The binder covers a mostly helical surface of a DUF2247 family protein from Bacillota, where nonpolar side chains lie among acidic ones, bordered by loops. All structures and outcomes here are computed, not measured.

Target sequence: MKYNIMLSYDYIAKKIEITWYDIKYAIERNLISPVVAIERAIAELSEKDECSQEIIDLACLRPEEPIKQHLDKVINFNISYDDDIVIDKWLYLILDWLFYNKDEFEDPLGLVEQIYADFDYPQQISGFVRYMPSDEPDCGSLELNEKRMYDKWEKYLTKQKKKFCKKR

Starting binder: MSEAEKYLELAKEAIEKLSELAKKNPDSKFSKKFLDKMEKLFSEMEEIFDENDPESREMFVKLFRVIENIYEFAIKKAKKQ

This is the structural model for those sequences.
């Protein structure tokens, strides 16, 4: 797993609505474990009155088994997917998890720098990337400048939460 | 006892243990309705099971593995709480 960030299916599902395409995208980029797909398949078995054979095939997998062919069978290819939206979803989920778990890391802002680079330098988060120049006046201390970056990070999360407005 | 019959007995035991675990953890997403659904599904498959049919054998093994994964997921959730 990149960044030592553990996104469980339970965490993802309570934050935003995701598709099987979103899950395949993240697994292929090593953003989440294949276990997330297995957990989602089990959740669908528990929630739906009828489940396809393809969902059963996923739900019975062990974490070490190949998963790509099973994901292709559950994705609805009759609709179009916008990869920019998919990327924005995963950027939000990773930064949201990190923000609320940052005390488990020595340098959370360093992880933000890595995420920034890995997501091709998204402008929407540049305001809380530590090595990026600021248009704003210096706050007068390292602690105050850092607090402003964490405030911007939280503001980003609030904005993206409104954008992705999840269902329960 | 054939290998197929051995799997049937293991599946019955797994369902019973999962039902007991769900009773001990009432906040579990493995509701009584879901567990009754899984028990009914296994009962229906037991009635039509044909050990000479490879498709029948494969489906039963898959359902047994699903129950194993649910059981492992339920244990992990109980330990986190």
């Amino acid at each position: 797993m990149k960044y030592n960030i553990m996104l469980s299916y339970d965490y993802i599902a309570k934050k935003i609505e995701i598709t099987w395409y979103d899950i395949k995208y993240a697994i292929e980029r090593n953003l989440i474990s294949p276990v997330v797909a297995i957990e989602r398949a089990i959740a669908e078995l528990s929630e739906k009155d009828e489940c396809s054979q393809e969902i059963i095939d996923l739900a019975c997998l062990r974490p070490e088994e190949p998963i790509k062919q099973h994901l292709d069978k559950v994705i609805n290819f009759n609709i179009s997917y916008d990869d920019d939206i998919v990327i924005d979803k995963w950027l939000y989920l990773i930064l949201d998890w990190l923000f609320y778990n940052k005390d488990e890391f020595e340098d959370p802002l360093g992880l933000v720098e890595q995420i920034y680079a890995d997501f091709d330098y998204p402008q929407q988060i540049s305001g809380f990337v530590r090595y990026m120049p600021s248009d704003e006046p210096d706050c007068g201390s390292l602690e105050l400048n850092e607090k402003r970056m964490y405030d911007k990070w939280e503001k980003y999360l609030t904005k993206q939460k409104k954008k992705f407005c999840k269902k329960r | 006892m054939s290998e197929a019959e051995k799997y049937l007995e293991l599946a019955k035991e797994a369902i019973e243990k999962l039902s007991e675990l769900a009773k001990k953890n009432p906040d579990s997403k493995f509701s009584k309705k879901f567990l009754d659904k899984m028990e009914k599904l296994f009962s229906e498959m037991e009635e039509i099971f044909d050990e000479n049919d490879p498709e029948s054998r494969e489906m039963f093994v898959k359902l047994f593995r699903v129950i194993e994964n649910i059981y492992e997921f339920a244990i992990k959730k109980a330990k986190k709480q």

The binder's second helix lies against target Leu45 and Ser46, and its third runs from target Cys60 past Ile42 to Glu39. Each step alters the parent, meaning the best design so far.

## Step 1: Lys37, Met59, Arg65

Once p.Lys37Gly, p.Met59Asn and p.Arg65Ile are made, the binder is predicted to grip far more loosely, with no reliable pose. In the parent, Lys37 and Arg65 hydrogen-bond to target backbone, Arg65 pairs with target Glu65, and Met59 grazes target Gln53. Glycine and isoleucine lack side-chain donors, a plausible cause.

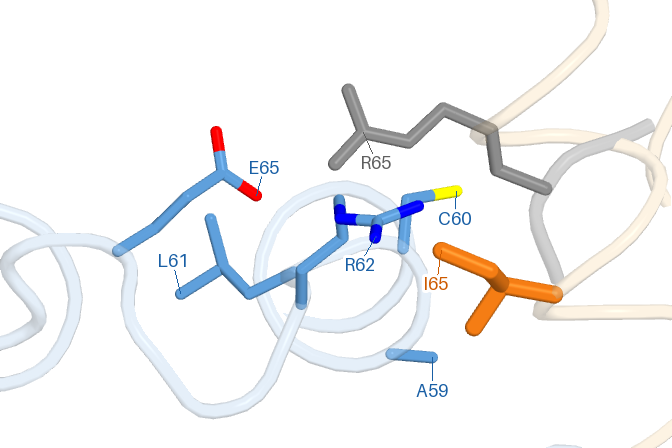
Binder p.Arg65Ile beside target Cys60, Arg62 and Glu65, with the old side chain gray, the new orange and the target blue. Only one of the repeated predictions is pictured each time, with dashes for its possible hydrogen bonds; the description keeps to bonds found in a majority of the models.

## Step 2: Phe30, Lys62, Arg65

Together, p.Phe30Arg, p.Lys62Glu and p.Arg65Gln yield a much looser predicted binder that cannot be confidently placed. Phe30 only brushes target Ile42, but Lys62 forms a salt bridge with target Asp57. Reversing that charge while neutralizing Arg65 probably suits this acidic patch poorly.

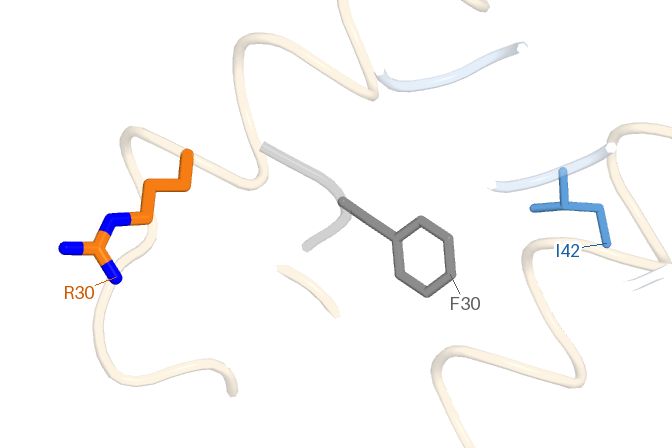
Binder p.Phe30Arg near target Ile42, overlaid on the parent's pose.

## Step 3: Phe34, Met45, Val66

If the binder takes on p.Phe34Leu, p.Met45Arg and p.Val66Thr, its predicted engagement is greatly enhanced. Leu34 rests on target Ile42 and Ser46, where phenylalanine met Leu45 and Ser46. Thr66 keeps target Ala59 but leaves Cys60, and Arg45 gains a marginal contact with target Gln53. The smaller leucine may seat the helix better, though no replacement is isolated. All three carry forward.

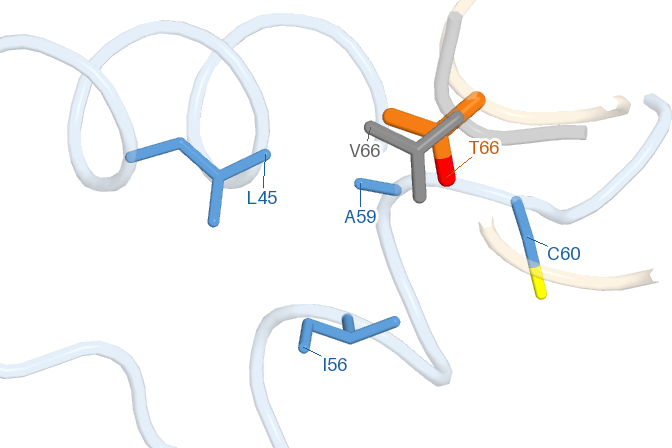
Binder p.Val66Thr near target Ala59 and Cys60.

## Step 4: Lys62

Applied to the parent, p.Lys62Tyr strongly disfavors predicted binding and leaves the pose uncertain. Lysine lays its chain on target Cys60 and offers its charge to Asp57. Tyrosine is bulky and neutral, so this lone replacement suggests a need for a slender cation.

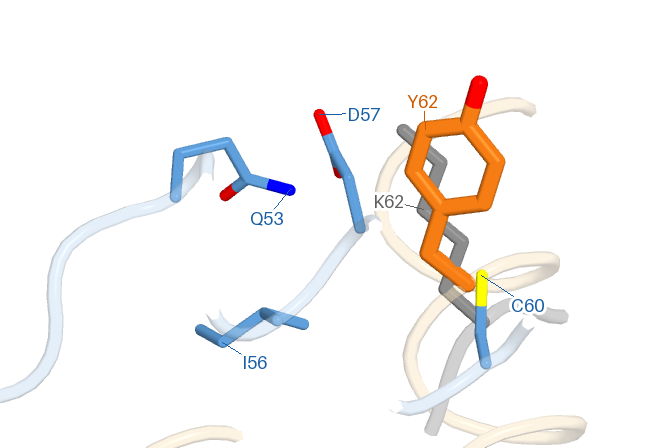
Binder p.Lys62Tyr near target Asp57 and Cys60.

## Step 5: Arg45

With p.Arg45Tyr, the binder is expected to grip more tightly. Arginine skims target Gln53, whereas tyrosine skims Ile56. A ring may suit that nonpolar neighbor, but such faint contacts hardly explain the gain. Tyr45 joins the parent.

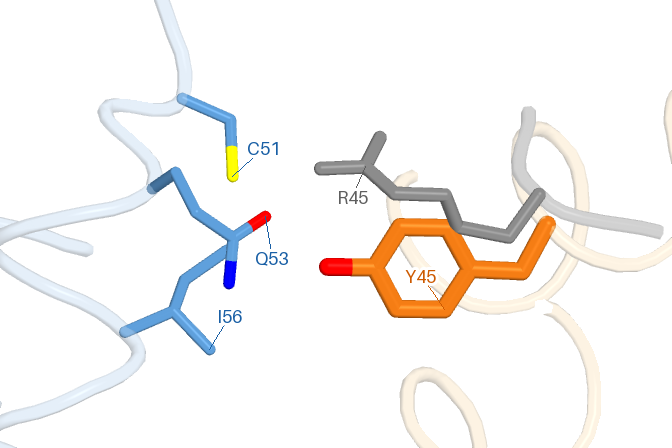
Binder p.Arg45Tyr near target Gln53 and Ile56.

## Step 6: Met38, Tyr45, Lys62

Combining p.Met38Trp, p.Tyr45Val and p.Lys62Phe yields a far looser binder in the model, without a dependable pose. Met38 and Tyr45 only graze target Leu45 and Ile56, respectively. Losing the salt bridge to target Asp57 could suffice, as step 4 suggests.

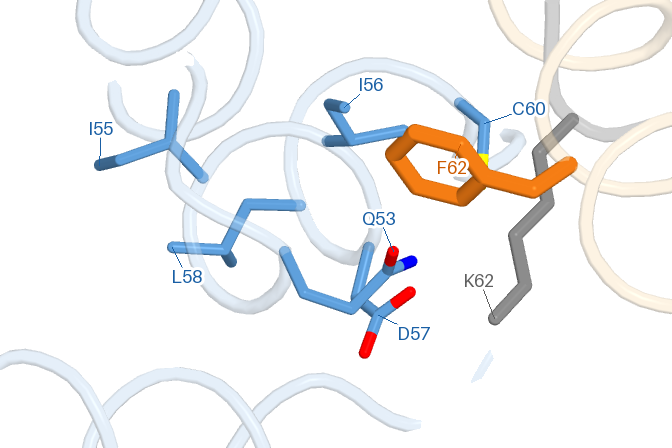
Binder p.Lys62Phe near target Asp57 and Cys60, overlaid on the parent's pose.

## Step 7: Tyr45, Arg65, Asn69

If the binder adopts p.Tyr45Trp, p.Arg65Lys and p.Asn69Gln, engagement will likely be severely impaired, and no trustworthy pose emerges. The parent's Asn69 hydrogen-bonds to the backbone of target Ala59 and Leu61, and Arg65 to that of Cys60. Lysine and glutamine keep similar chemistry but alter reach, which may matter against rigidly placed backbone atoms. The bulkier Trp45 could also contribute.

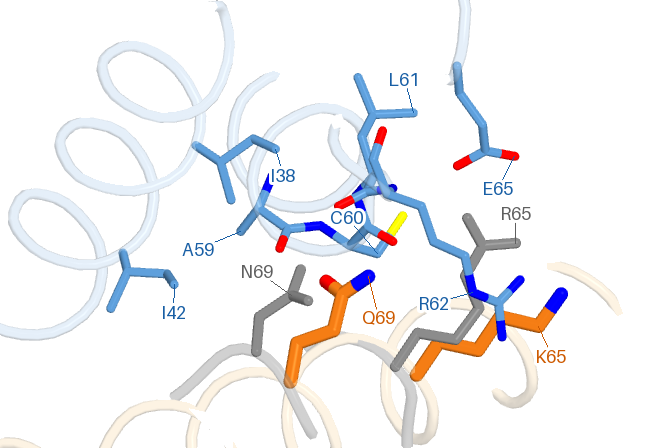
Binder p.Asn69Gln and p.Arg65Lys beside target Ala59, Cys60 and Leu61, overlaid on the parent's pose.

## Step 8: Lys40, Leu41, Arg65

Introducing p.Lys40Ala, p.Leu41Phe and p.Arg65Val heavily disfavors computed binding, leaving the placement unresolved. In the parent, Lys40 brushes target Asp49 and Leu41 sits against target Cys51. Valine cannot reproduce Arg65's polar bonds, but the blame may be shared.

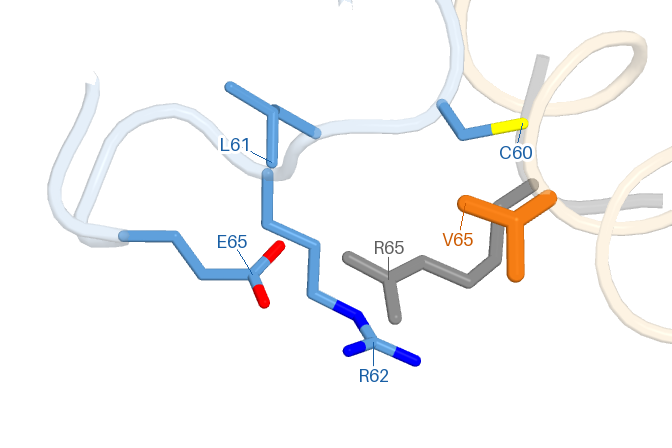
Binder p.Arg65Val near target Cys60, Arg62 and Glu65.

## Step 9: Leu41

Once p.Leu41Phe is made alone, the predicted grip is far looser. The ring gives up leucine's contact with target Cys51 and scarcely reaches Leu45. Binder Lys37 and Met59 gain contacts, yet the ring apparently fits poorly, which could also account for much of step 8.

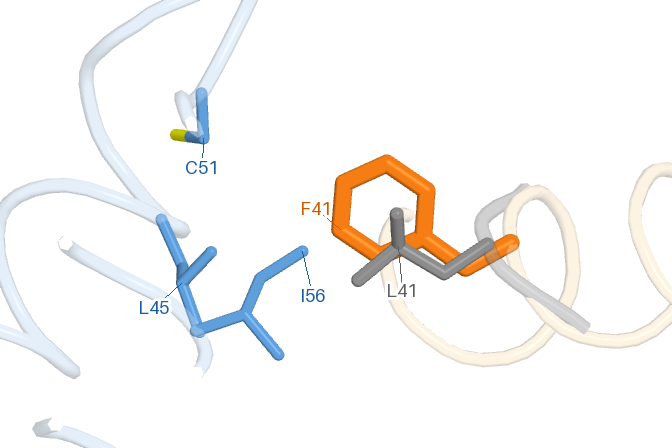
Binder p.Leu41Phe near target Leu45, Cys51 and Ile56.

## Step 10: Asn69, Ile70, Lys77

Together, p.Asn69Asp, p.Ile70Thr and p.Lys77Gly yield a much weaker modelled binder with no settled pose. Aspartate cannot donate hydrogen bonds as Asn69 does, threonine puts a hydroxyl where Ile70 meets target Ile42, and glycine removes Lys77's salt bridge with target Asp10. Any of these might contribute.

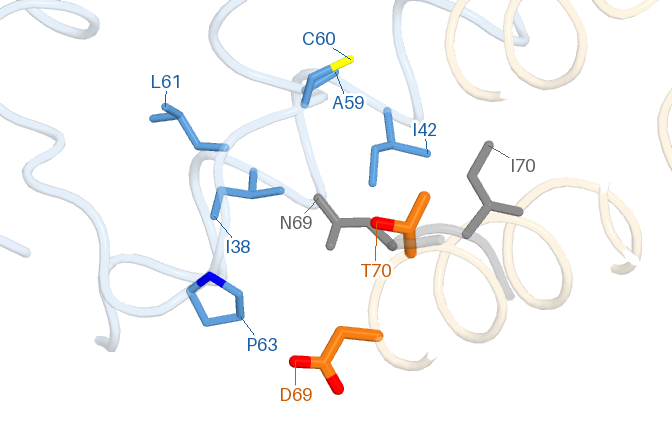
Binder p.Asn69Asp and p.Ile70Thr near target Ile42, Ala59 and Leu61.

## Step 11: Arg65, Asn69, Phe73

If the binder takes on p.Arg65Tyr, p.Asn69Tyr and p.Phe73Tyr, predicted engagement is sharply impaired and its position becomes uncertain. The parent's Phe73 lies against target Val35, Ile38, Glu39 and Ile42, where an added hydroxyl may be awkward. The other tyrosines probably disrupt hydrogen bonding to the target backbone around Cys60.

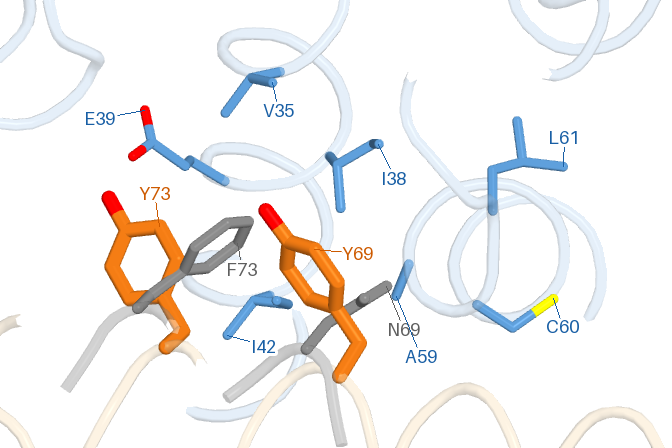
Binder p.Phe73Tyr and p.Asn69Tyr near target Ile38, Ile42 and Ala59, overlaid on the parent's pose.

## Step 12: Lys33, Ile70, Lys79

Applied to the parent, p.Lys33Arg, p.Ile70Ala and p.Lys79Ala favor predicted binding. Arg33 keeps lysine's contact with target Ser46 and adds a hydrogen bond to its backbone. Ala70 largely withdraws from target Ile42, and position 79 makes no lasting contact either way. Meanwhile, binder Phe73 trades target Val35 and Ile38 for Tyr9 and Asp10, and Leu41 leaves target Cys51. The new bond or the repacking may help. All three replacements are kept.

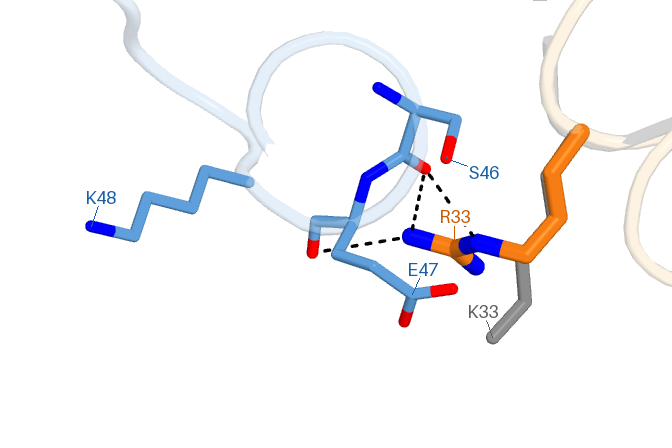
Binder p.Lys33Arg beside target Ser46, Glu47 and Lys48.

## Step 13: Arg65, Phe73, Lys77

With p.Arg65Pro, p.Phe73Ile and p.Lys77Gln, the binder is expected to grip far more loosely and has no convincing pose. Proline tends to distort helices, isoleucine offers less surface than Phe73, and glutamine lacks the charge that pairs Lys77 with target Asp10. Their effects cannot be separated here.

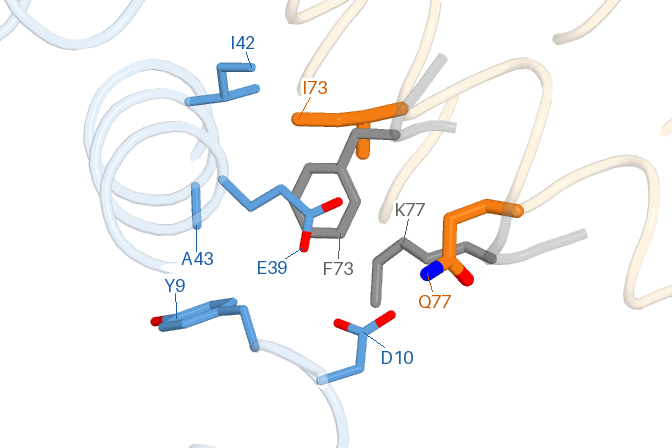
Binder p.Phe73Ile and p.Lys77Gln near target Tyr9, Asp10 and Ile42, overlaid on the parent's pose.

## Step 14: Leu34, Lys37, Arg65

Combining p.Leu34Asn, p.Lys37Arg and p.Arg65Tyr yields a looser predicted binder. Asn34 retains little of leucine's contact with target Ile42 and Ser46. Arg37 hydrogen-bonds to the backbone of target Leu45 and Asp49, where lysine reached Lys48 and Asp49. Tyr65 still leans on target Cys60 and Arg62 but loses arginine's polar bonds, and binder Glu68 loses its salt bridge to Arg62. The pose therefore survives without Arg65, though these losses probably cost affinity.

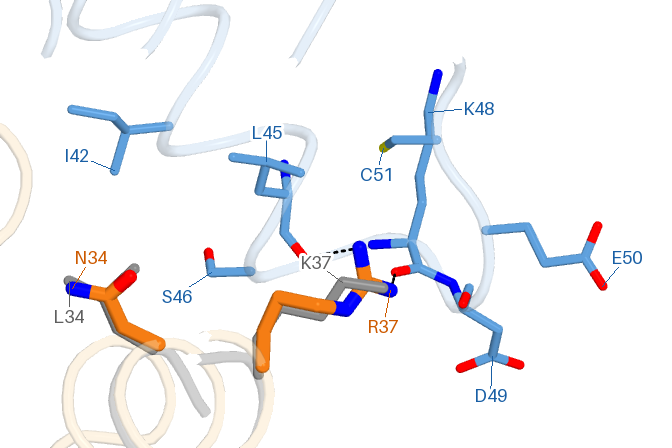
Binder p.Lys37Arg and p.Leu34Asn near target Ile42, Leu45, Ser46 and Asp49.

## Step 15: Leu34

If the binder adopts p.Leu34Lys, engagement will likely be greatly impaired. Lysine still touches target Ile42 but loses Ser46, and binder Phe73 slips back toward target Val35 and Ile38. A charge beside Ile42 is presumably costly, consistent with a nonpolar preference at position 34.

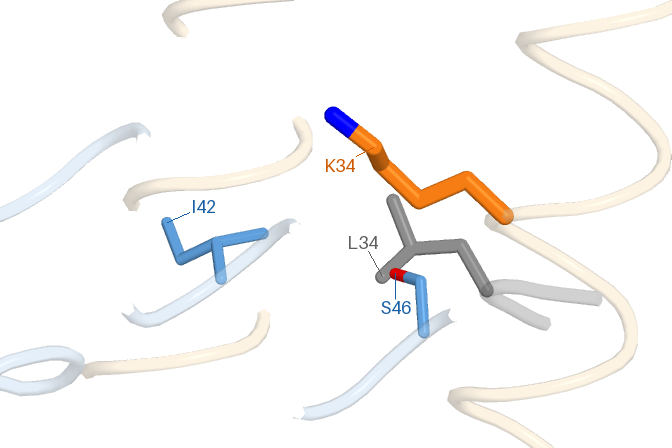
Binder p.Leu34Lys beside target Ile42 and Ser46.

## Step 16: Glu68

Applied to the parent, p.Glu68Asp is about neutral for predicted binding. The shorter acid keeps the salt bridge with target Arg62, suggesting some freedom in length, although binder Lys80 loses its hydrogen bond to target Ser8. The parent keeps Glu68.

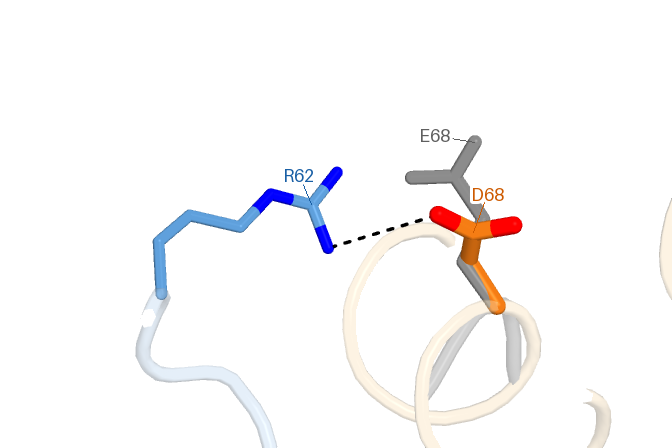
Binder p.Glu68Asp beside target Arg62.

## Step 17: Lys80

Once p.Lys80Tyr is made, the binder is predicted to grip about as tightly as the parent. A hydrogen bond to target Ser8 gives way to ring contact with Asp10, apparently an even trade. Lys80 stays.

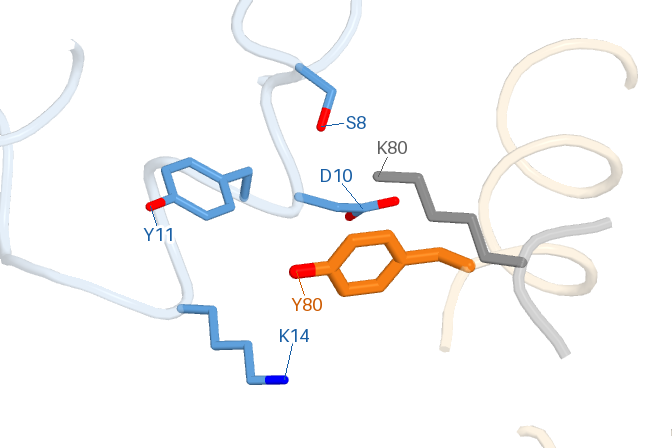
Binder p.Lys80Tyr near target Ser8 and Asp10.

## What this target wants

The best design comes from step 12, with a confidently modelled interface and much stronger predicted binding than the start.

Final binder: MSEAEKYLELAKEAIEKLSELAKKNPDSKFSKRLLDKMEKLFSEYEEIFDENDPESREMFVKLFRTIENAYEFAIKKAAKQ

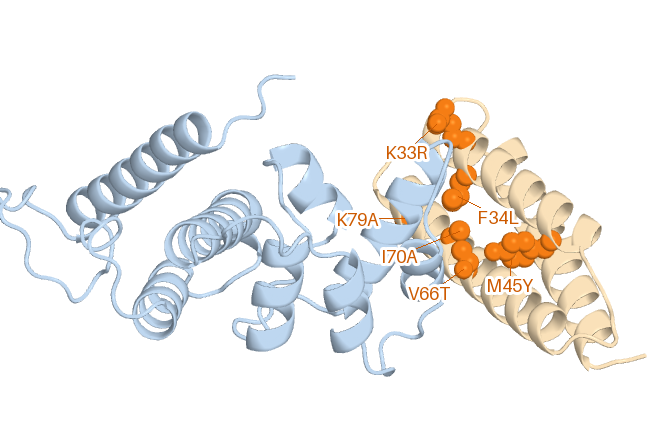
The final complex, with the target pale blue, the binder pale orange and side chains that differ from the start as orange spheres.

On the binder's third helix, the predictions favor a slender cation at 62 for target Asp57, and an acid of either length at 68 for target Arg62. Arg65 and Asn69 bond to the target backbone from Ala59 to Leu61, Phe73 covers target Ile42 and its neighbors, and Lys76 and Lys77 pair with target Glu39 and Asp10. These five look worth keeping, although none is tested alone.

On the second helix, the predictions favor nonpolar Leu34 against target Ile42 and Ser46, with long donors at 33 and 37 reaching the target backbone. They prefer tyrosine to arginine at 45.

They disfavor rings at 41 or 62, lysine at 34, and combinations that strip the binder's hydrogen-bond donors from the target backbone around Cys60.